Antibody Fv design against an Enterobacterales cupin domain-containing protein

The starting design was an antibody Fv modelled against a cupin domain-containing protein from Enterobacterales, with its heavy chain on a loop near the target's N-terminus and its light chain across neighbouring strands. All structures and effects described here came from structure prediction, and no binding was measured.

Target sequence, possibly one domain of the protein: MWQDPETGYLRRHVSPGEMPVDLVSVELPANTAVPMPAISYVSRRQLIWVIEGTLTFEAGTSTYEMAAGDCLELGDPADCVFRNKTTQGCRYAVIVLRPA

Starting design: VH: QVQLLESGAVLARPGTSVKISCKASGFTFTKSAMHWVKQRPGQGLEWIGGNNPYDDETMYDPKFQGRVTITADTSTSTVFMELSSLRSEDTAVYYCARFKRSKFDYWGQGTLVTVSS VL: DIQMTQSPSSLSASVGDRVTITCKASQDISDILSWYQQKPEKAPKSLIYYADNLEDGVPSRFSGSGSGTDYTLTISSLQPEDFATYYCLQGFSSSRTFGGGTKVEIK

Computed backbone of the complex, before any changes:
């Protein structure tokens, strides 16, 4: 389990290493924003799946309000922000497809 | 409760090195990112760099890259900054600060480093 | 590297005045901006984070606003203890950048 001390969010890599898929569980604390540069996901297809709470995902000029059960495939790389604007914790999964 | 206590003022000669320290208390040191900020007399704040103790990765402002080294000793809850090849423009107050949730929430009292020519 | 242009560099004001200070970023920083107060011979103190959230214990006369590239710190009714230098900080990029500072002085 990994906690980023600068942002406070919790990440846990949960998928087996043999499959070409990374499944990452994320807990994003209340009133927290995590910026991610576009370079961090160049050449990779990714999904965001919200499990609990509400996630505000900002990518380029687009903003997505995601509730529990919502799933979004990330488009072209853009500087983005994962934001929890609520007073409750948010849990989501990030599914990353590794190149063959 | 949270306290960052920096080492005392330093007088140094050009071309030498200085190493200053920042001792932390009142929080879990091993789960906190510690950064350094420079302020020349009468001037603004300037970020130097910081260490993420979880993966021991250090980031530096390119302006200081190659002259600054930031390290930590978890057994004493102390972060260090070493600045080499000192010049007159390195005369400044150096603050340590905790970086959390994209901001500096706690600051040391500052260490004055004076480089005499 | 994200440049932060803070204005004015200084201002003079009287107790009770409304004071506004601005920071302009060279690119969108998505509200990941904080404000600090520094009194002479003292370390900075965090006032506001994520553009508009007050730190605990900060008086309600302080407020932050703005989005994208343009951000503002407002002091609605200046008090004697508010004469200080104020700085913004962008935390969006890994190379953090302070604004140049605004010195607020007694008129």
């Amino acid at each position: 389990m990994w906690q980023d001390p600068e942002t406070g969010y919790l990440r846990r890599h949960v998928s087996p290493g043999e499959m070409p898929v990374d499944l990452v569980s994320v807990e994003l604390p209340a009133n927290t924003a995590v910026p991610m540069p576009a370079i961090s996901y160049v050449s990779r297809r990714q999904l965001i799946w919200v499990i609990e709470g509400t996630l505000t995902f900002e990518a380029g000029t687009s903003t997505y309000e995601m509730a529990a059960g919502d799933c979004l495939e990330l488009g072209d790389p853009a500087d983005c922000v994962f934001r929890n604007k609520t007073t409750q914790g948010c849990r989501y999964a990030v599914i990353v497809l590794r190149p063959a | 409760q949270v306290q960052l206590l920096e080492s005392g003022a330093v007088l140094a000669r050009p071309g030498t090195s200085v190493k200053i320290s920042c001792k932390a208390s009142g929080f879990t040191f091993t789960k906190s990112a510690m950064h350094w900020v420079k302020q020349r007399p009468g001037q603004g704040l300037e970020w130097i760099g910081g260490n993420n103790p979880y993966d021991d990765e250090t980031m530096y402002d390119p302006k200081f890259q190659g002259r600054v080294t930031i390290t930590a000793d978890t057994s004493t809850s102390t972060v260090f900054m070493e600045l080499s090849s000192l010049r007159s423009e390195d005369t400044a107050v150096y603050y340590c600060a905790r970086f959390k949730r994209s901001k500096f929430d706690y600051w040391g009292q500052g260490t004055l480093v004076t480089v005499s020519s | 590297d994200i440049q932060m242009t803070q204005s004015p560099s200084s201002l003079s004001a009287s107790v009770g005045d409304r004071v506004t200070i601005t920071c302009k970023a060279s690119q969108d920083i998505s509200d990941i901006l904080s404000w600090y107060q520094q009194k002479p011979e003292k370390a900075p103190k965090s006032l506001i984070y994520y553009a508009d959230n007050l730190e605990d214990g900060v008086p309600s006369r302080f407020s932050g606003s703005g989005s994208g590239t343009d951000y503002t710190l407002t002091i609605s009714s200046l008090q004697p203890e508010d004469f200080a230098t104020y700085y913004c900080l962008q935390g969006f990029s890994s190379s953090r950048t302070f604004g140049g500072g605004t010195k607020v002085e007694i008129k």

Binder residues carry the prefix H: or L:, and target residues have none. Numbering is sequential along each chain and follows no antibody scheme.

The target's Glu6 sat where the two chains met. H:Ala33 and H:Phe99 packed against it, H:His35 hydrogen-bonded to it, L:Arg96 formed a salt bridge with it, and the backbones of H:Arg101 and H:Ser102 bonded to its backbone. Nearby, H:Asn52 rested on Pro5 and H:Tyr54 on Trp2. The light chain covered the stretch from Asn31 to Pro35 and reached Arg83 through L:Ser30. Each candidate was built from, and compared with, the best design up to that point, called the working design.

The first candidate changed H:Ser102 to Gly in CDR-H3, where the serine made a backbone hydrogen bond with Glu6. Predicted binding was essentially unchanged, and the substitution was not kept. The glycine had no steady contact with the target, which suggests that this bond was dispensable.

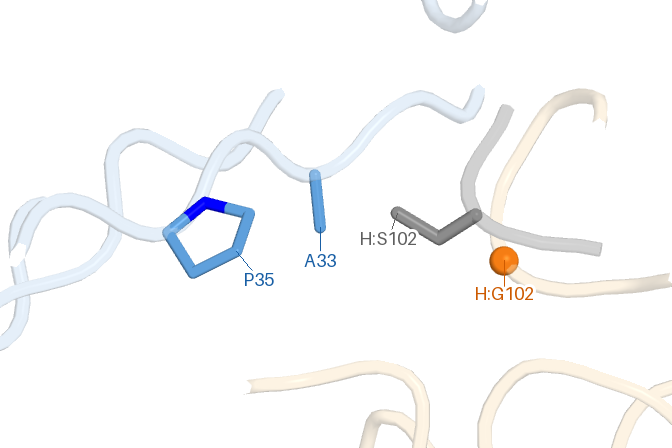
H:Ser102 to Gly near Ala33 and Pro35, with the old side chain in gray, the new one in orange and target residues in blue. Throughout, dashed lines are the polar contacts of just the one model drawn; the text goes by what most predictions agree on, which may be fewer bonds.

The second candidate combined H:Asn52 to Phe, H:Phe99 to Arg and L:Tyr50 to Lys. The original residues lay against Pro5, Glu6 and the Asn31 to Ala33 stretch respectively, and the tyrosine also bonded to the backbone of Ala33. The set was predicted to impair binding severely and was dropped. The model could not place the Fv reliably. Losing aromatic rings from both parts of the site is a plausible cause, but the substitutions could not be judged separately.

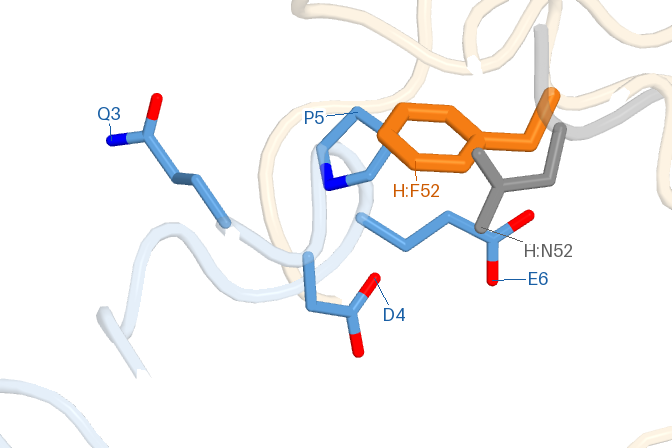
H:Asn52 to Phe, overlaid on the earlier design's pose, with Gln3, Asp4, Pro5 and Glu6.

Next came H:Tyr54 to Asp, H:Arg101 to Lys and, again, H:Ser102 to Gly. The tyrosine had packed on Trp2, the arginine had bonded to Thr32 and the Glu6 backbone, and the serine to that same backbone. Together they were predicted to improve binding, and this became the working design. H:Lys101 kept the arginine's bonds and added one to the backbone of Ala30, while H:Asp54 only grazed Trp2 and H:Gly102 made no lasting contact. The lysine's amine may suit the backbone oxygens there, although its contribution was not isolated.

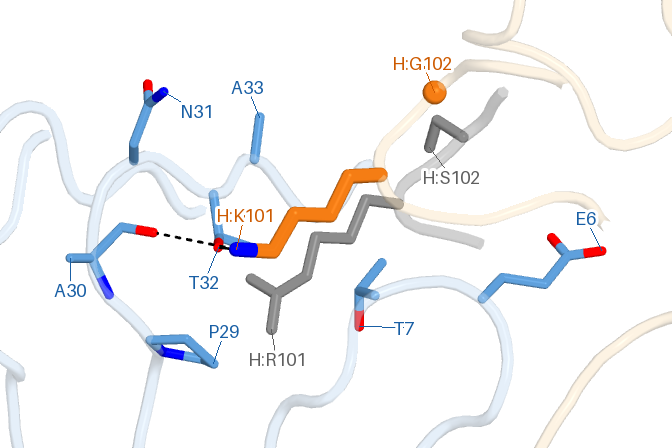
H:Arg101 to Lys and H:Ser102 to Gly, with Glu6, Thr7 and the stretch from Pro29 to Ala33.

A light-chain candidate changed L:Ile32 to Val, L:Asn53 to Thr and L:Phe92 to Ile. The isoleucine packed on Ala33 and Pro35, the asparagine bonded to Asn31, and the phenylalanine lay on Pro35. Predicted binding fell sharply, so the working design stood. No dependable pose emerged. Shrinking both side chains that covered Pro35 may have left it poorly packed, and threonine may have been too short to reach Asn31.

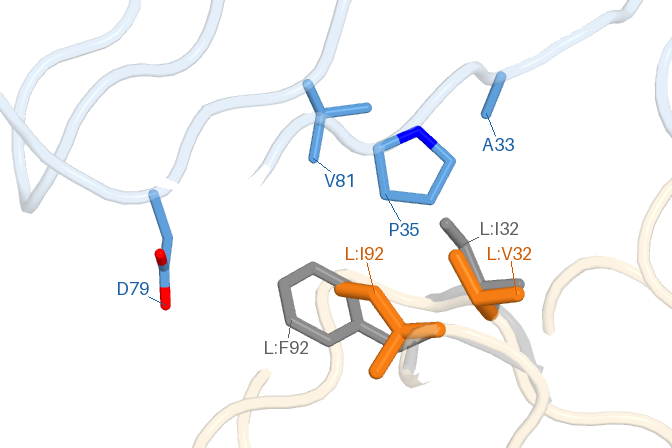
L:Phe92 to Ile and L:Ile32 to Val, overlaid on the earlier design's pose, with Ala33, Pro35, Asp79 and Val81.

L:Ile32 to Leu was then tried alone, at the CDR-L1 position touching Ala33 and Pro35. It made no appreciable difference to predicted binding and was not adopted. Leucine held Pro35 but not Ala33, L:Phe92 shifted from Pro35 to Asp79, and H:Lys101 lost its bond to Ala30. A hydrophobic side chain of the same size was apparently tolerated despite these rearrangements.

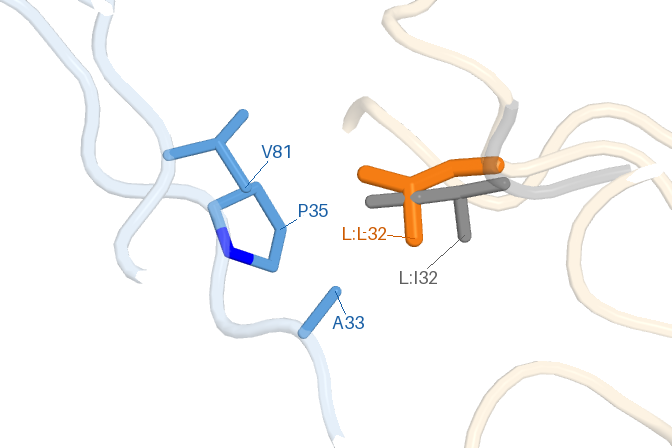
L:Ile32 to Leu, with Ala33, Pro35 and Val81.

The following candidate changed H:Lys100 to Leu, replacing a CDR-H3 residue that hydrogen-bonded to the backbone of Pro5. This was predicted to improve binding and was carried forward. Leucine packed against Thr7, and the bond from H:His35 to Glu6 disappeared. Nonpolar contact with the threonine's methyl group may have been worth more than the polar bonds given up.

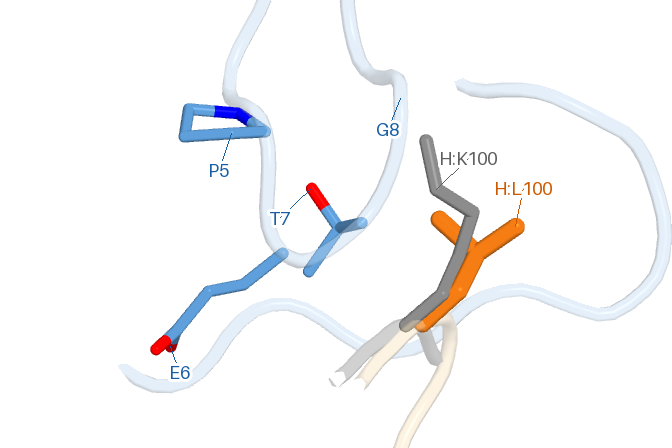
H:Lys100 to Leu, with Pro5, Glu6, Thr7 and Gly8.

H:Lys103 to Arg altered a CDR-H3 residue with no steady target contact. The model predicted improved binding, and the substitution joined the working design. The arginine stayed clear of the target too, but H:Lys101 gained a bond to the Asn31 backbone and now packed on Thr32 instead of bonding to it. The benefit was probably indirect, perhaps through the shape of the loop.

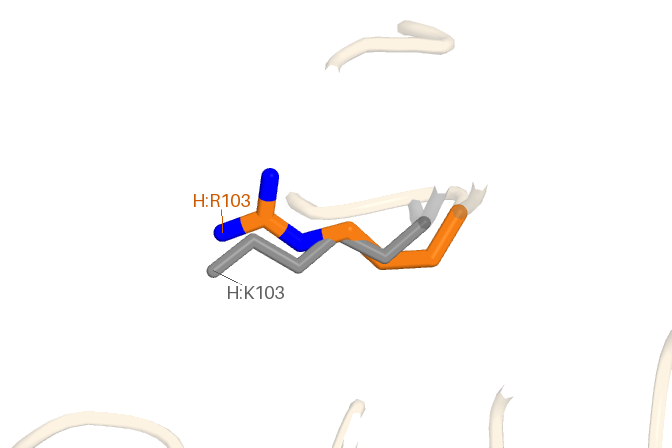
H:Lys103 to Arg, with no target residue close enough to be drawn.

H:Phe99 to Lys put a positive charge in place of the ring packed against Glu6. It was predicted to impair binding greatly and was set aside. The lysine did pack on Glu6 and form a salt bridge with it, and the H:His35 bond returned. However, H:Leu100 came off Thr7, H:Lys101 stopped packing on Thr32, and L:Tyr50 stopped packing on Asn31. The ring may have supported the surrounding interface in a way that a charge pair could not.

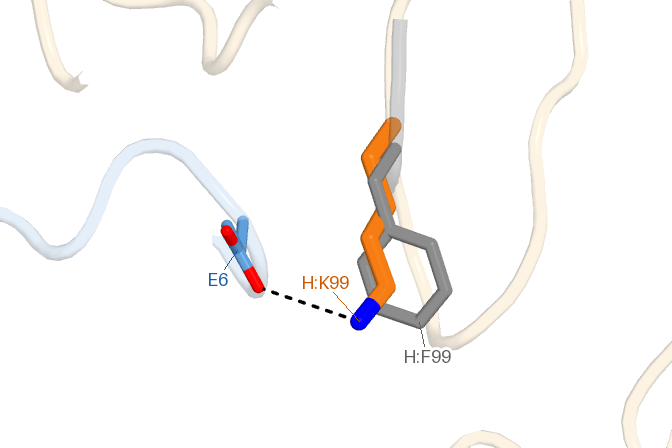
H:Phe99 to Lys, with Glu6.

Another candidate joined L:Asp31 to His, L:Phe92 to Asp and L:Arg96 to Pro. The aspartate lightly brushed Arg83, the phenylalanine covered Pro35, and the arginine paired with Glu6. A large loss of binding was predicted, and none of these was kept. The complex had no reliable arrangement. Removing the salt bridge, placing a charge by Pro35 and constraining CDR-L3 with proline could each have contributed.

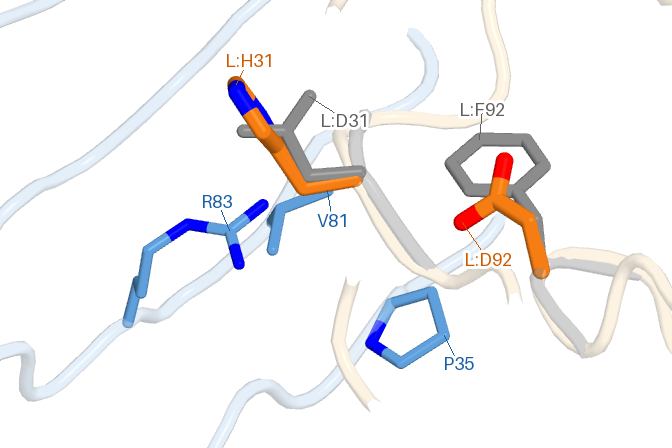
L:Phe92 to Asp and L:Asp31 to His, overlaid on the earlier design's pose, with Pro35, Val81 and Arg83.

H:Phe99 to Asn offered Glu6 a small, neutral polar partner instead of the ring. Predicted binding was much impaired, and phenylalanine stayed. Asparagine bonded to both the side chain and backbone of Glu6, and further bonds formed from H:Ala33 to Pro5, H:His35 to Glu6 and H:Asp54 to Trp2. Yet the packing of H:Leu100 on Thr7 and H:Lys101 on Thr32 was lost, as it had been with lysine. Both results suggest that nonpolar bulk here mattered more than extra polar bonds.

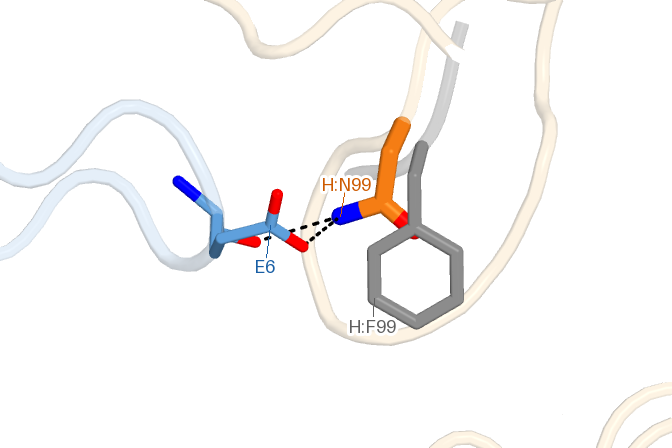
H:Phe99 to Asn, with Glu6.

L:Tyr49 to Asn shortened a framework residue that had hydrogen-bonded to Asn31. This was predicted to impair binding markedly and was discarded. Asparagine made no steady target contact. Although the H:His35 bond reappeared, H:Leu100 left Thr7, and H:Lys101 lost its Asn31 bond and Thr32 packing. The tyrosine may therefore have helped to brace CDR-H3.

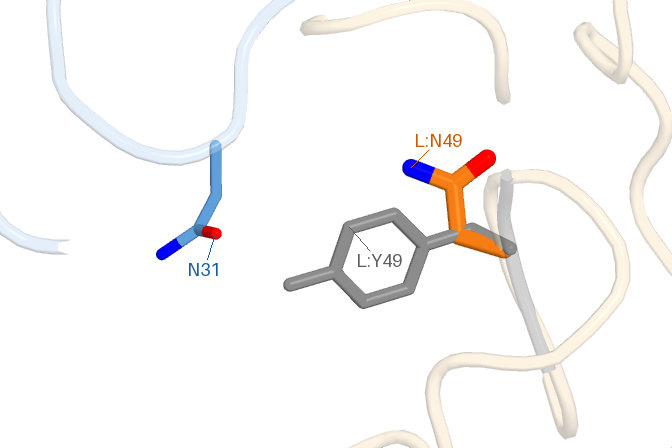
L:Tyr49 to Asn, with Asn31.

The next candidate carried H:Lys31 to Ser, H:His35 to Thr and L:Phe92 to Leu. The lysine only skimmed Gln3 and Pro5, the histidine by now only skimmed Glu6, and the phenylalanine packed on Pro35. The prediction was for far weaker binding, leaving the working design unchanged. No trustworthy pose was found, and the modest contacts involved do not readily explain so large an effect.

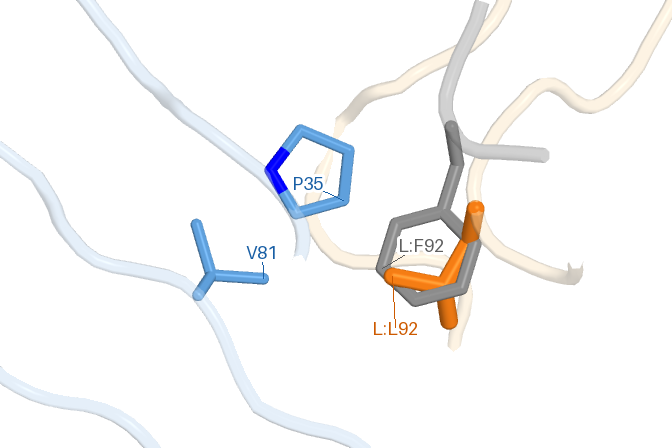
L:Phe92 to Leu, with Pro35 and Val81.

H:Lys31 to Pro was combined with H:Leu100 to Lys and L:Tyr50 to Phe. These positions respectively brushed Gln3 and Pro5, packed on Thr7, and covered Asn31 to Ala33 with a bond to the Ala33 backbone. The combination was predicted to impair binding heavily and was rejected. Its placement on the target was uncertain. It reversed an earlier gain, removed the tyrosine's hydroxyl and put proline into CDR-H1, any of which may have mattered.

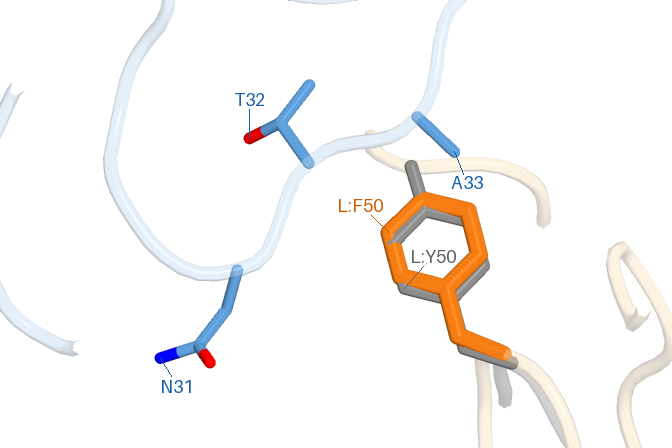
L:Tyr50 to Phe, with Asn31, Thr32 and Ala33.

A further candidate changed H:Thr58 to Ser, L:Phe92 to Met and L:Ser95 to Leu. Of the original residues, only the phenylalanine had a steady contact, on Pro35. Binding was predicted to improve, and all three entered the working design. Methionine packed on Val81 as well as Pro35, while the other two remained off the target. Its flexible nonpolar chain may fit that patch better, though indirect effects of the accompanying substitutions cannot be excluded.

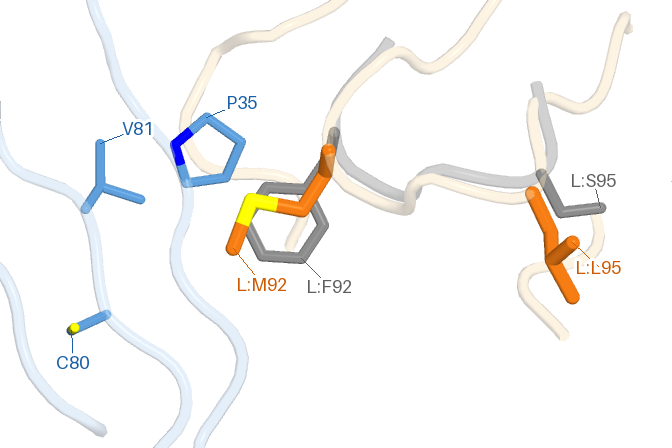
L:Phe92 to Met and L:Ser95 to Leu, with Pro35, Cys80 and Val81.

H:Ala33 to Asn, H:Gly102 to Arg and L:Tyr50 to Ser followed. The alanine sat against Pro5 and Glu6, the glycine just reached Glu6, and the tyrosine lay along Asn31 to Ala33. Predicted binding dropped steeply, and the set was not retained. The model settled on no convincing pose. Crowding near Glu6 and loss of the tyrosine's broad contact are both possible reasons.

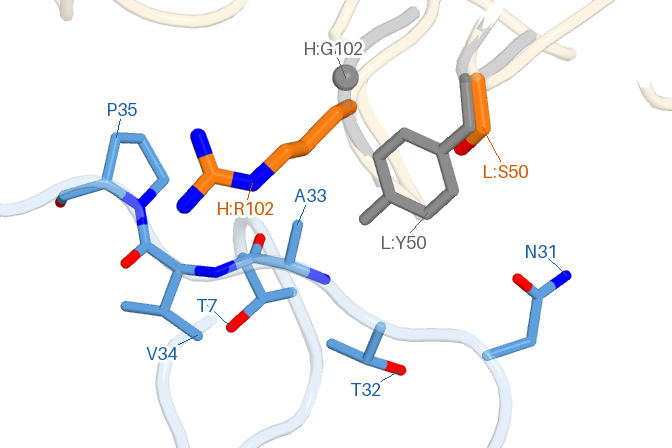
L:Tyr50 to Ser and H:Gly102 to Arg, overlaid on the earlier design's pose, with Thr7 and the stretch from Asn31 to Pro35.

L:Ile32 to Trp enlarged the side chain resting on Ala33 and Pro35. On its own it was predicted to impair binding severely, so isoleucine remained. The Fv could no longer be positioned with confidence. Since leucine had been tolerated, the indole ring was probably too large for the space.

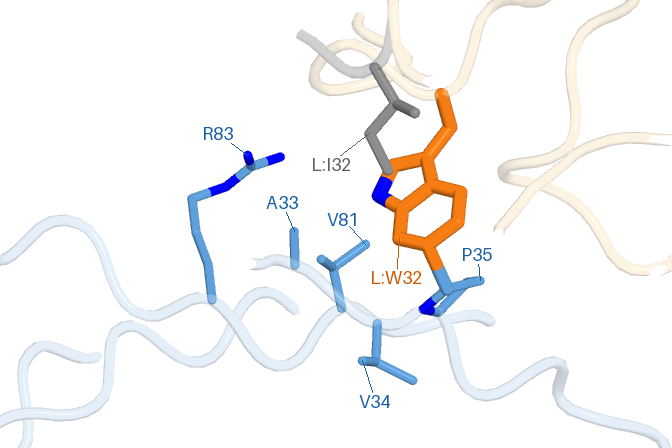
L:Ile32 to Trp, with Ala33, Val34, Pro35, Val81 and Arg83.

The best design overall was the working design that introduced L:Met92. It carried H:Tyr54 to Asp, H:Thr58 to Ser, H:Lys100 to Leu, H:Arg101 to Lys, H:Ser102 to Gly, H:Lys103 to Arg, L:Phe92 to Met and L:Ser95 to Leu. It was predicted to bind far better than the starting design, with a confidently modelled interface.

Final design: VH: QVQLLESGAVLARPGTSVKISCKASGFTFTKSAMHWVKQRPGQGLEWIGGNNPDDDESMYDPKFQGRVTITADTSTSTVFMELSSLRSEDTAVYYCARFLKGRFDYWGQGTLVTVSS VL: DIQMTQSPSSLSASVGDRVTITCKASQDISDILSWYQQKPEKAPKSLIYYADNLEDGVPSRFSGSGSGTDYTLTISSLQPEDFATYYCLQGMSSLRTFGGGTKVEIK

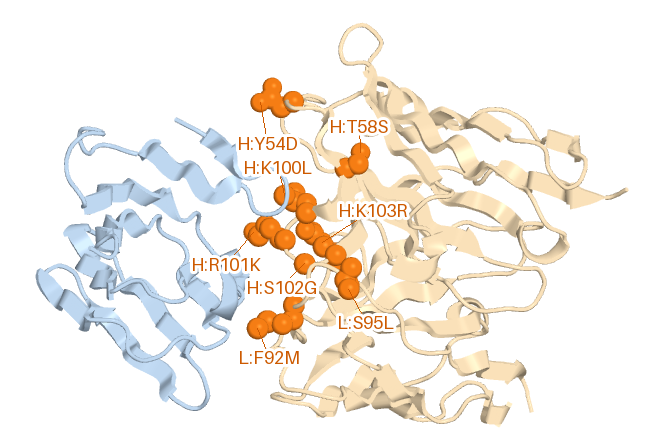
The whole final complex, with the target in pale blue, the binder in pale orange and side chains that differ from the start as orange spheres.

On the target's Pro5 to Thr7 loop, the predictions favored nonpolar packing from H:Ala33, H:Phe99 and H:Leu100, with H:Asn52 against Pro5 and L:Arg96 supplying the charge partner for Glu6. H:Lys101 linked the Glu6 backbone to Asn31 and Thr32, apparently helped by arginine at H:103. Along the strands, they favored tyrosines at L:49 and L:50, a hydrogen-bonding L:Asn53 beside Asn31, a medium aliphatic residue at L:32, and a flexible hydrophobic one at L:92 spanning Pro35 and Val81. L:Ser30 added bonds to Glu58 and Arg83.

Single substitutions argued against a polar or charged residue at H:99, a small polar one at L:49 and a bulky ring at L:32. Replacing L:Tyr50 or L:Arg96 also looked risky, though these were changed only in combinations. Overall, the predictions favored preserving snug packing across both parts of the site over adding polar bonds to Glu6.